A Computational Binder Against an RNA-Binding Protein from Lachnospiraceae

The target is an RNA-binding protein from Lachnospiraceae, and the sequence shown may be one domain of it.

Target sequence: MIYEMNLNASPFEKIASGSKTFELRLFDAKRRRIDIGDRIVFTNLDNPMKKIAVTVRSLHRYASFEDLFADIPIEKCGNSSTDTPDMAAAGMSKYYTADQIRKYGVLGIEIVITDTSKVLKQLEEQKEAEFDRLFPDGMK

Starting design, an antibody Fv with VH and VL each numbered sequentially: VH: QVQLVQSGAEVKKPGSSVKVSCKVSGGSFSNENLNWVRQAPGQGLEWMGRINLLRGTTNYAQKFQGRVTITADESTSTAYMELSSLRSEDTAVYYCARLGSSLALDIWGQGTMVTVSS VL: DIQMTQSPSSLSASVGDRVTITCQASQDIEKFLNWYQHKPGKAPNLLISDASTLQTGVPSRFSGSGSGTHFTFTISSLQPEDIATYYCQHLDETKSITFGQGTKLEIK

Structure prediction before any mutation:
């Protein structure tokens, strides 16, 4: 399965350079569908013509970002090596409320860069197959 | 420090079932992706299936579909593989293995010998 | 489903020899191929991930290379303890794990 997600330019470029190898999300209903070996196409919100494809390598569930950053090196998540794990966890409040974190928990998605043009072609095939299922030939 | 410890050797009759356990120690059980691989005498490694504990989903190799069931008990940090309708060709060493970050089986149990004989 | 074909199926070599084993995938799998060592009476052991990444604690005489459909595993100077069967492996888009058929390595 190929998923599409958006990123701000900074985390996008860190994934593109290989310095950010973990994407962090709530473990909500949408993220529960993601499996190992799935692909994600990220779009740069500041430059939507820029896309990068990754493969999901592993999935790591935690009760909180504090627990996550105690286990996963913060620089792999895109944080500065001069930050502490506590500072990194506090910074996640820009994106997620304490209530959301308590309700869903958090997910670390380990990623690796893969062939973007190949995955984009496969994504178009996936969308065409889905369209054909919803609108079969001979629409009466 | 994740370790996988399997149940002991078993001798079974044709037509019966076997259930092999795999206890996970260390790490986080609910984050694990646990796979079962066997090797019959004189043969190569053969993937049987897996349970993704985070999603609660299973995948089975087509060859074993309908005969294999993989389950888990989170309270005991133990996964199970049950193989039914045993035949002599099911005589093998059965391994559990963790699927790691490189989509590779990076940690293996010690193996469980299952012998199917009349 | 993706097929993984190893060559040779078996080989004999002397201590100190360079040993090369190949794995061919039926489709382009980029760099996503792993190599294992399996000694009799032991569990398999992951040596190399992602075609070329040496696992922690694995001796530097082991190496891997390749991408796409052709992959190479090399032992630069064979040691007596390297007697084993070696397997390549891939996890495909259907989430199935496929091993190559194995290469049995023996000492002359």
């Amino acid at each position: 399965m190929i998923y599409e997600m958006n990123l701000n330019a900074s985390p996008f470029e860190k994934i593109a350079s290989g310095s950010k190898t973990f994407e962090l999300r709530l473990f909500d209903a949408k993220r529960r569908r993601i499996d190992i070996g799935d692909r994600i196409v990220f779009t740069n919100l500041d430059n939507p013509m820029k896309k990068i494809a990754v493969t999901v390598r592993s999935l790591h569930r935690y009760a909180s970002f504090e627990d996550l950053f105690a286990d996963i090196p913060i620089e792999k998540c895109g944080n500065s090596s001069t930050d502490t794990p506590d500072m990194a966890a506090a910074g996640m409040s820009k994106y997620y409320t304490a209530d959301q974190i308590r309700k869903y928990g958090v997910l670390g998605i380990e990623i690796v860069i893969t062939d973007t043009s190949k995955v984009l072609k496969q994504l178009e095939e996936q969308k065409e197959a889905e369209f054909d299922r919803l609108f079969p030939d001979g629409m009466k | 420090q994740v370790q996988l410890v399997q149940s002991g050797a078993e001798v079974k009759k044709p037509g019966s079932s076997v259930k092999v356990s795999c206890k996970v120690s260390g790490g986080s059980f609910s984050n694990e992706n646990l796979n079962w691989v066997r090797q019959a005498p004189g043969q190569g490694l053969e993937w049987m299936g897996r349970i993704n504990l985070l999603r609660g989903t299973t995948n089975y190799a087509q060859k074993f579909q309908g005969r294999v069931t993989i389950t888990a008990d989170e309270s005991t940090s133990t996964a199970y593989m049950e193989l039914s309708s045993l035949r002599s060709e099911d005589t093998a060493v059965y391994y559990c293995a963790r699927l790691g970050s490189s989509l590779a089986l990076d940690i293996w149990g010690q193996g469980t010998m299952v012998t199917v004989s009349s | 489903d993706i097929q993984m074909t190893q060559s040779p199926s078996s080989l004999s070599a002397s201590v100190g020899d360079r040993v090369t084993i190949t794995c061919q995938a039926s489709q382009d799998i980029e760099k996503f191929l792993n190599w294992y060592q399996h000694k009799p009476g032991k569990a398999p052991n992951l040596l190399i991930s992602d075609a070329s990444t040496l696992q922690t604690g694995v001796p530097s005489r082991f190496s891997g290379s390749g991408s796409g459909t052709h992959f190479t595993f090399t032992i630069s100077s064979l040691q007596p303890e390297d007697i084993a069967t070696y397997y390549c492996q891939h996890l495909d888009e259907t989430k199935s794990i496929t091993f190559g058929q194995g290469t049995k390595l023996e000492i002359k």

Every structure and every binding call here is computed by structure prediction; none is measured.

1. The first candidate carries the mutation E30L in VL. Modelled in complex with the target, it is seemingly a much weaker binder, and the parent sequence stays as it was. Position 30 lies in CDR-L1, the first of the light chain's three binding loops. In the parent sequence, E30 hydrogen-bonds to the target's T114 and packs against it, and its side chain also hydrogen-bonds to the backbone of target D115. For L30 the model offers no position reliable enough to read contacts from. A probable reason is that leucine, being nonpolar, cannot replace the hydrogen bonds of glutamate.

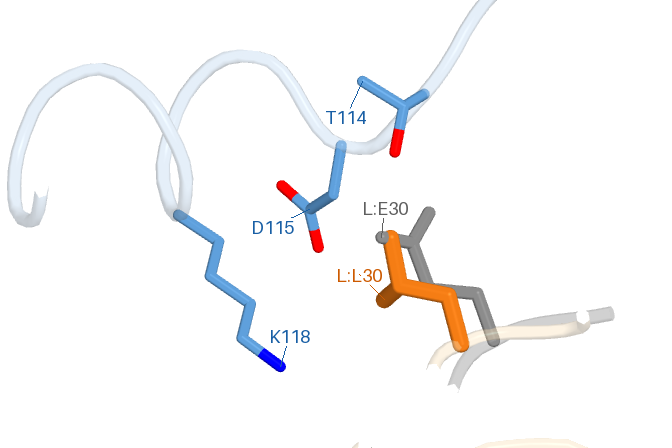
VL E30L, with the old side chain in gray, the new one in orange and target residues T114, D115 and K118 in blue. In every panel, a dashed line is a polar contact in that particular model; only those that persist from model to model count as bonds in the text.

2. The same position is now changed to glycine: E30G in VL. E30G against the target: predicted to be strongly unfavorable, so the parent sequence is kept. The contacts at stake are again those with T114 and the backbone of D115. Glycine has no side chain with which to make them, and once more the model does not place the residue with confidence. Leucine keeps bulk but loses polarity, whereas glycine loses both. The shared result suggests that the polar reach of glutamate matters here.

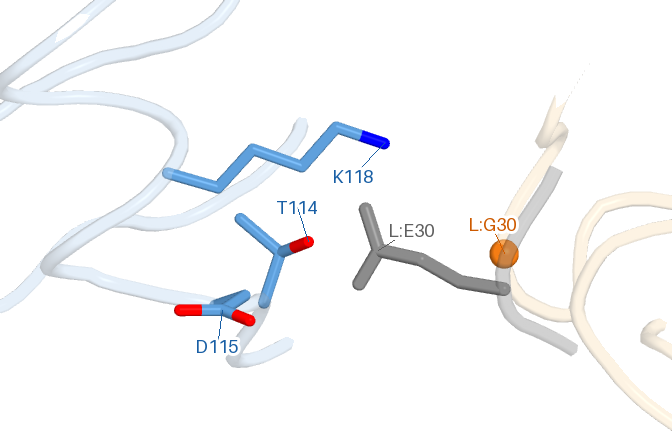
VL E30G, shown beside target residues T114, D115 and K118.

3. The next candidate has R55H in VH. This variant is predicted to keep its affinity, more or less, and the parent sequence is not replaced. Position 55 is in CDR-H2, the second heavy-chain loop. R55 forms a salt bridge with target D35, packs on R33 and D35, and hydrogen-bonds to the backbone of target R32 and R33. H55 still packs on D35 and hydrogen-bonds to the backbone of I34, but the salt bridge is gone. Meanwhile R50 of VH gains a salt bridge with the same D35. That substitution of one arginine for another may be why so little changes overall.

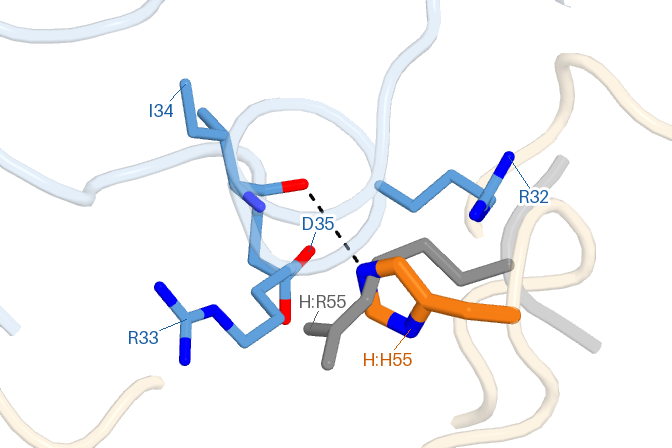
VH R55H, shown with target residues R32, R33, I34 and D35.

4. Here the mutation is L103F in VH, within CDR-H3, the third heavy-chain loop. Modelled in complex with the target, the L103F variant is seemingly a stronger binder, and it becomes the parent sequence. L103 packs on target I36 and R57. F103 packs on G37, T55, V56 and R57, a wider stretch of the target, and F32 of VL now packs on R57 as well. The larger, aromatic side chain probably covers more of this surface than leucine can. As the mutation stands alone, the predicted gain belongs to it.

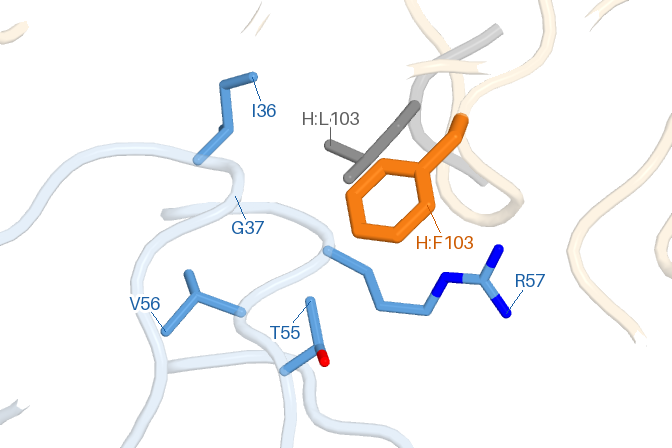
VH L103F, shown with target residues I36, G37, T55, V56 and R57.

5. Two mutations come together: N31L in VH and E93S in VL. The pair against the target: predicted to be unfavorable, and the parent sequence is retained. N31, in CDR-H1, packs on target H60, and its side chain hydrogen-bonds to the backbone of R61; L31 keeps only a marginal contact with R61. E93, in CDR-L3, forms salt bridges with target R39 and K118 and a hydrogen bond with Q122, while S93 has no lasting contact. Both sites lose polar interactions, which plausibly accounts for the decline, but the pair does not show which loss matters more.

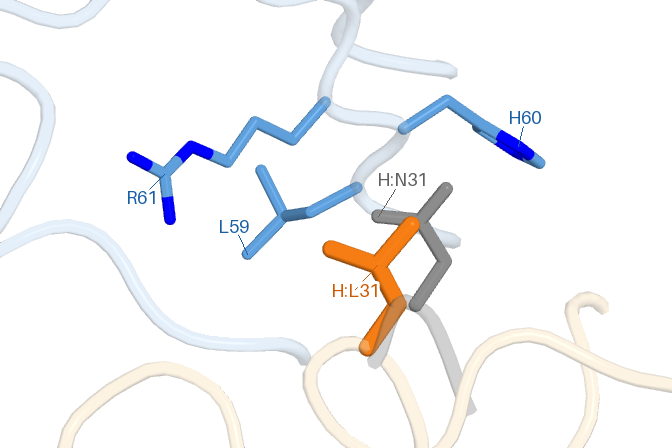
VH N31L, shown with target residues L59, H60 and R61.

6. This candidate has D92G in VL, in CDR-L3. The variant is predicted to gain affinity, and it is carried forward as the new parent sequence. Neither D92 nor G92 makes a lasting contact with the target. The changes lie elsewhere and are mixed: F103 of VH now packs on target V112 but leaves G37, K95 of VL packs on D38, and F32 of VL no longer packs on R57. The backbone of VH S102 loses its hydrogen bond to R57, and K31 of VL comes close to R57, a target residue of like charge. These contacts do not explain the gain.

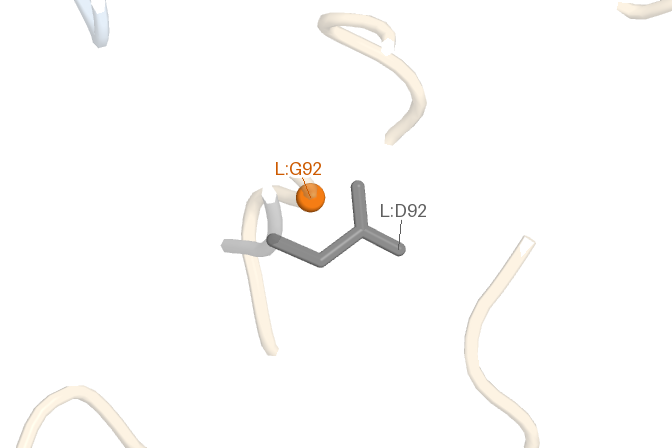
VL D92G, where no target residue is close enough to be drawn.

7. Two aromatic positions change at once, F103V in VH and F32Y in VL. Modelled in complex with the target, the double variant is seemingly a much weaker binder, and the parent sequence stands. Before the change, F103 packs on target I36, T55, V56, R57 and V112, and F32, in CDR-L1, packs on V112. Afterwards the model settles on no dependable placement for either residue, so their new contacts cannot be read. Valine is far smaller than phenylalanine and probably leaves much of that surface uncovered. The share owed to tyrosine at VL position 32 remains unknown.

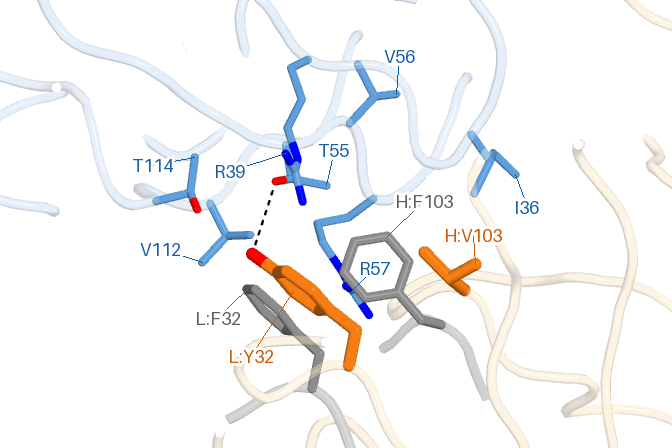
VH F103V and VL F32Y, shown with target residues I36, R39, T55, V56, R57, V112 and T114.

8. The mutations are T57R and S102T, both in VH. The pair against the target: predicted to be favorable, and this candidate becomes the parent sequence. T57, in CDR-H2, has no lasting contact, while its replacement, VH R57, forms a salt bridge with target D35. In CDR-H3, S102 and T102 alike make only slight contact with the target's own R57. There is a cost, as N31 of VH loses its hydrogen bond to the backbone of R61. The new pairing of opposite charges is the likelier source of the gain, although the two mutations were not separated.

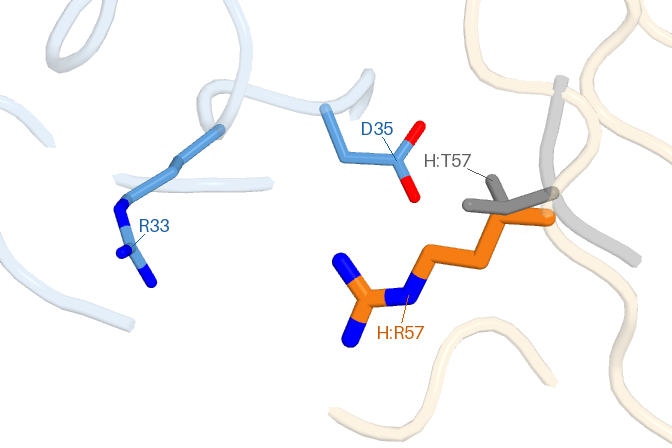
VH T57R, shown with target residues R33 and D35.

9. R50F in VH is next, again in CDR-H2. This variant is predicted to lose much of its affinity, and the parent sequence is unchanged. R50 holds target D35 through a salt bridge, whereas F50 has only a faint contact with it. R55 of VH shifts from packing on R32 to packing on D35, which evidently does not compensate. The simplest inference is that phenylalanine, having no charge, cannot answer the negative charge of D35.

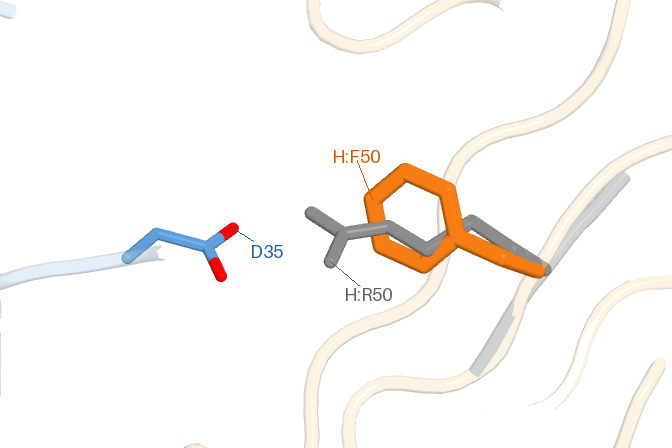
VH R50F, shown with target residue D35.

10. Three mutations arrive together: N33Q and R55L in VH, and L91Y in VL. Modelled in complex with the target, this triple variant is seemingly a stronger binder, and it becomes the parent sequence. In CDR-H1, N33 only grazes target D35 and I36, while Q33 packs on I36. In CDR-H2, R55 packs on R32 and hydrogen-bonds to its backbone; L55 packs on F27, R32 and D35. In CDR-L3, L91 makes slight contact with I36, whereas Y91 packs on it and hydrogen-bonds to its backbone. Around them, VH R57 gains packing on D35 and a hydrogen bond to the backbone of R33. Fuller cover over I36 and F27 may explain the gain, but no single mutation can be credited.

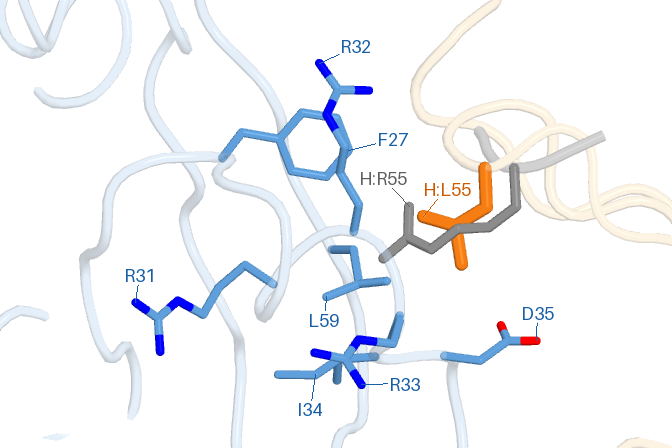
VH R55L, shown with target residues F27, R31, R32, R33, I34, D35 and L59.

11. L54M and F103Y, both in VH, are tried as a pair. The pair against the target: predicted to have about no effect, and the parent sequence is kept. L54, in CDR-H2, packs on target F27, L59 and R61; M54 keeps these and adds H60 and L107. F103 packs on I36, T55, V56 and R57. Y103 still packs on I36, V56 and R57, and hydrogen-bonds to T55 and to the backbone of V56. The extra contacts bring no predicted benefit. Both replacements resemble the originals in size and character, which may be why the result holds level.

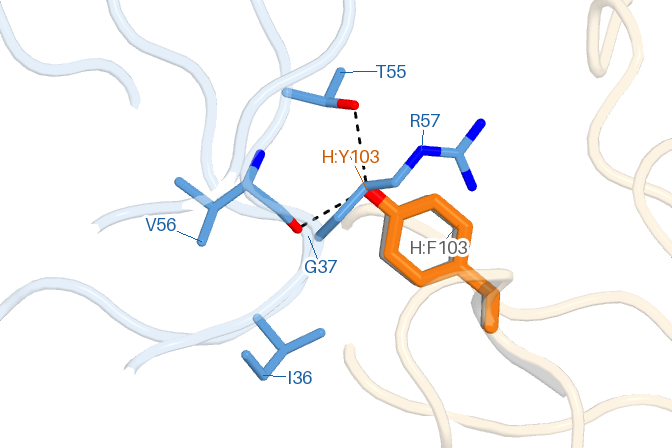
VH F103Y, shown with target residues I36, G37, T55, V56 and R57.

12. The mutation is D28E in VL, in CDR-L1. The variant is predicted to keep its affinity, roughly, and does not displace the parent sequence. D28 forms a salt bridge with target K118, and its backbone hydrogen-bonds to the same lysine. E28 carries the same charge on a longer side chain, yet it scarcely touches K118. Since the contact fades at no clear cost, the pairing with K118 probably contributes little.

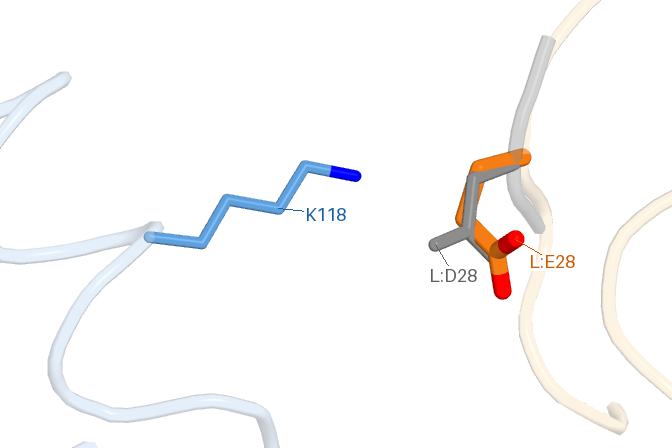
VL D28E, shown with target residue K118.

13. Q33T in VH returns to CDR-H1. Modelled in complex with the target, the Q33T variant is seemingly no different as a binder, give or take, and the parent sequence remains. Q33 packs on target I36; the smaller T33 has only slight contact with it. L99 of VH, in CDR-H3, now packs on I36 instead, which may make up for the lost cover.

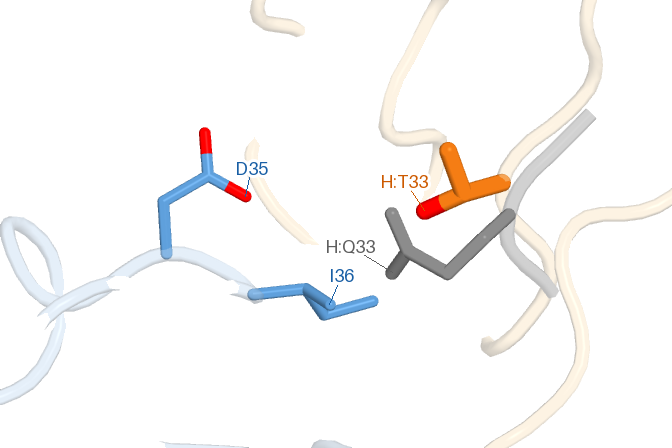
VH Q33T, shown with target residues D35 and I36.

14. In CDR-L2 of VL, the mutation is D50E. D50E against the target: predicted to have about no effect, so the parent sequence is retained. D50 forms a salt bridge with target R57, and so does E50. The two side chains differ in length but carry the same negative charge, and that charge is probably what the arginine needs.

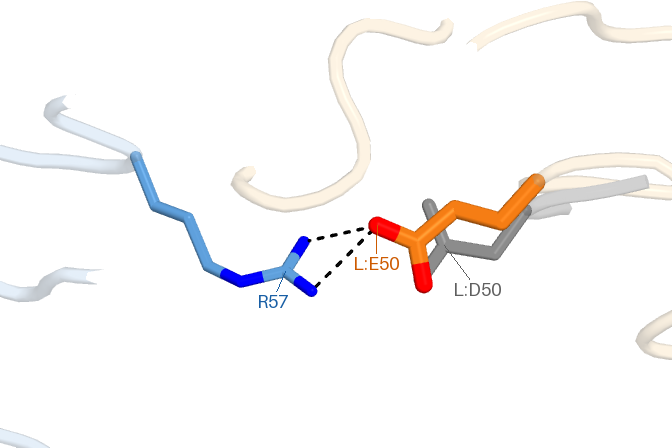
VL D50E, shown with target residue R57.

15. This candidate combines L54H in VH with G92K in VL. The double variant is predicted to lose affinity, and the parent sequence is kept. H54 packs on the same target residues as L54 did, namely F27, L59 and R61. K92 has no lasting contact, where G92 only grazed I36 and G37. Nearby, L55 of VH no longer packs on F27, and VH R57 no longer packs on D35. Histidine is more polar than leucine and may suit the greasy F27 and L59 less well, but the lysine could equally be at fault.

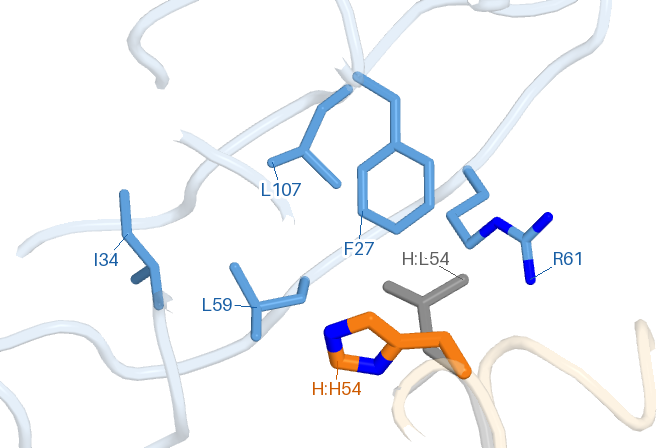
VH L54H, shown with target residues F27, I34, L59, R61 and L107.

16. G100Y in VH and Y91D in VL are introduced together. Modelled in complex with the target, the pair is seemingly a much weaker binder, and the parent sequence stays in place. Y91 packs on target I36 and hydrogen-bonds to its backbone; D91 has no lasting contact. In CDR-H3, G100 barely meets target R57, and Y100 does no better. Both VH R50 and VH R57 also lose their salt bridges with D35. Aspartate, small and charged, is probably a poor replacement for an aromatic ring over I36, though the bulky Y100 may share the blame.

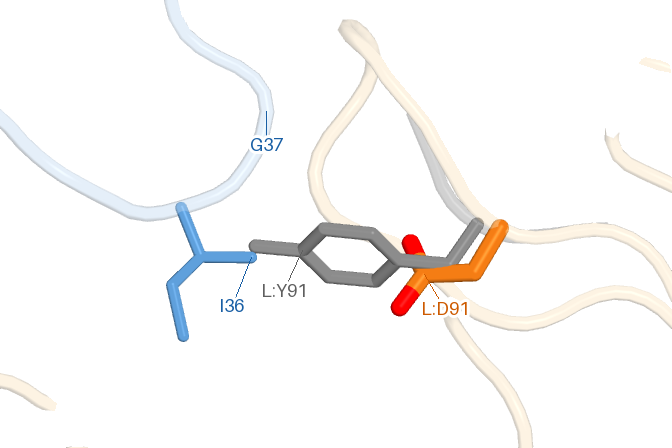
VL Y91D, shown with target residues I36 and G37.

17. The mutation is N59Y in VH, in CDR-H2. This variant is predicted to keep its affinity, near enough, and the parent sequence is not replaced. N59 has slight contact with target D35, while Y59 packs on it and hydrogen-bonds to it. VH R57, however, gives up its salt bridge with D35 and packs on R33 instead. The new contact probably just offsets the lost charge pairing.

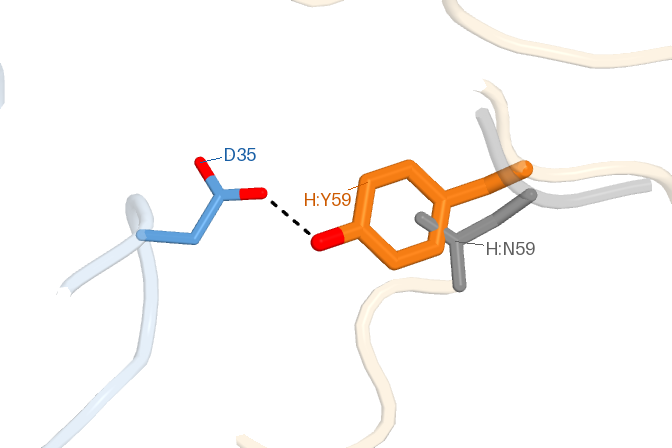
VH N59Y, shown with target residue D35.

The best design is therefore the parent sequence established by the tenth candidate. It carries N33Q, R55L, T57R, S102T and L103F in VH, and L91Y and D92G in VL. It is predicted to bind far better than the starting design.

Final design, VH and VL: VH: QVQLVQSGAEVKKPGSSVKVSCKVSGGSFSNEQLNWVRQAPGQGLEWMGRINLLLGRTNYAQKFQGRVTITADESTSTAYMELSSLRSEDTAVYYCARLGSTFALDIWGQGTMVTVSS VL: DIQMTQSPSSLSASVGDRVTITCQASQDIEKFLNWYQHKPGKAPNLLISDASTLQTGVPSRFSGSGSGTHFTFTISSLQPEDIATYYCQHYGETKSITFGQGTKLEIK

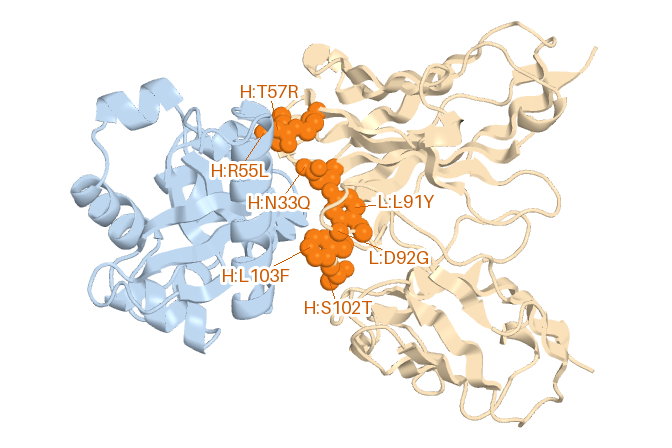
The whole final complex, with the target in pale blue, the binder in pale orange and the side chains that differ from the start as orange spheres.

What this target wants from a binder, as far as the predictions go, begins with positive charge facing D35. VH R50 is the clearest case, since phenylalanine there is strongly disfavored on its own. Arginine at VH 57 adds a second partner, though it came in with S102T. VH 55 is more tolerant: histidine roughly matched arginine early on, and leucine was part of a favorable trio.

At VL 30 the predictions favor glutamate, which reaches T114 and the backbone of D115; leucine and glycine both fail badly. VH 103 calls for a large aromatic side chain over I36, T55, V56 and R57. Phenylalanine improves on leucine by itself, and tyrosine holds level alongside L54M. Valine fared badly, but only together with F32Y in VL. VH 54 seems to want a greasy side chain against F27 and L59: leucine or methionine serves, while histidine is doubtful. Tyrosine at VL 91 suits I36, and aspartate there is best avoided, as is tyrosine at VH 100, although those two were tested only as a pair.

An acid at VL 50 meets target R57, and aspartate and glutamate serve equally. VH N31 and VL E93 are worth keeping, since losing both together is unfavorable. VL 28, VH 33 and VH 59 accept the changes tried without clear gain or loss. At VL 92 glycine is favored over aspartate for reasons the contacts do not reveal, and lysine there appears only in an unfavorable pair. The broader lesson is that an added contact often displaces another, so a mutation is best judged by the whole interface.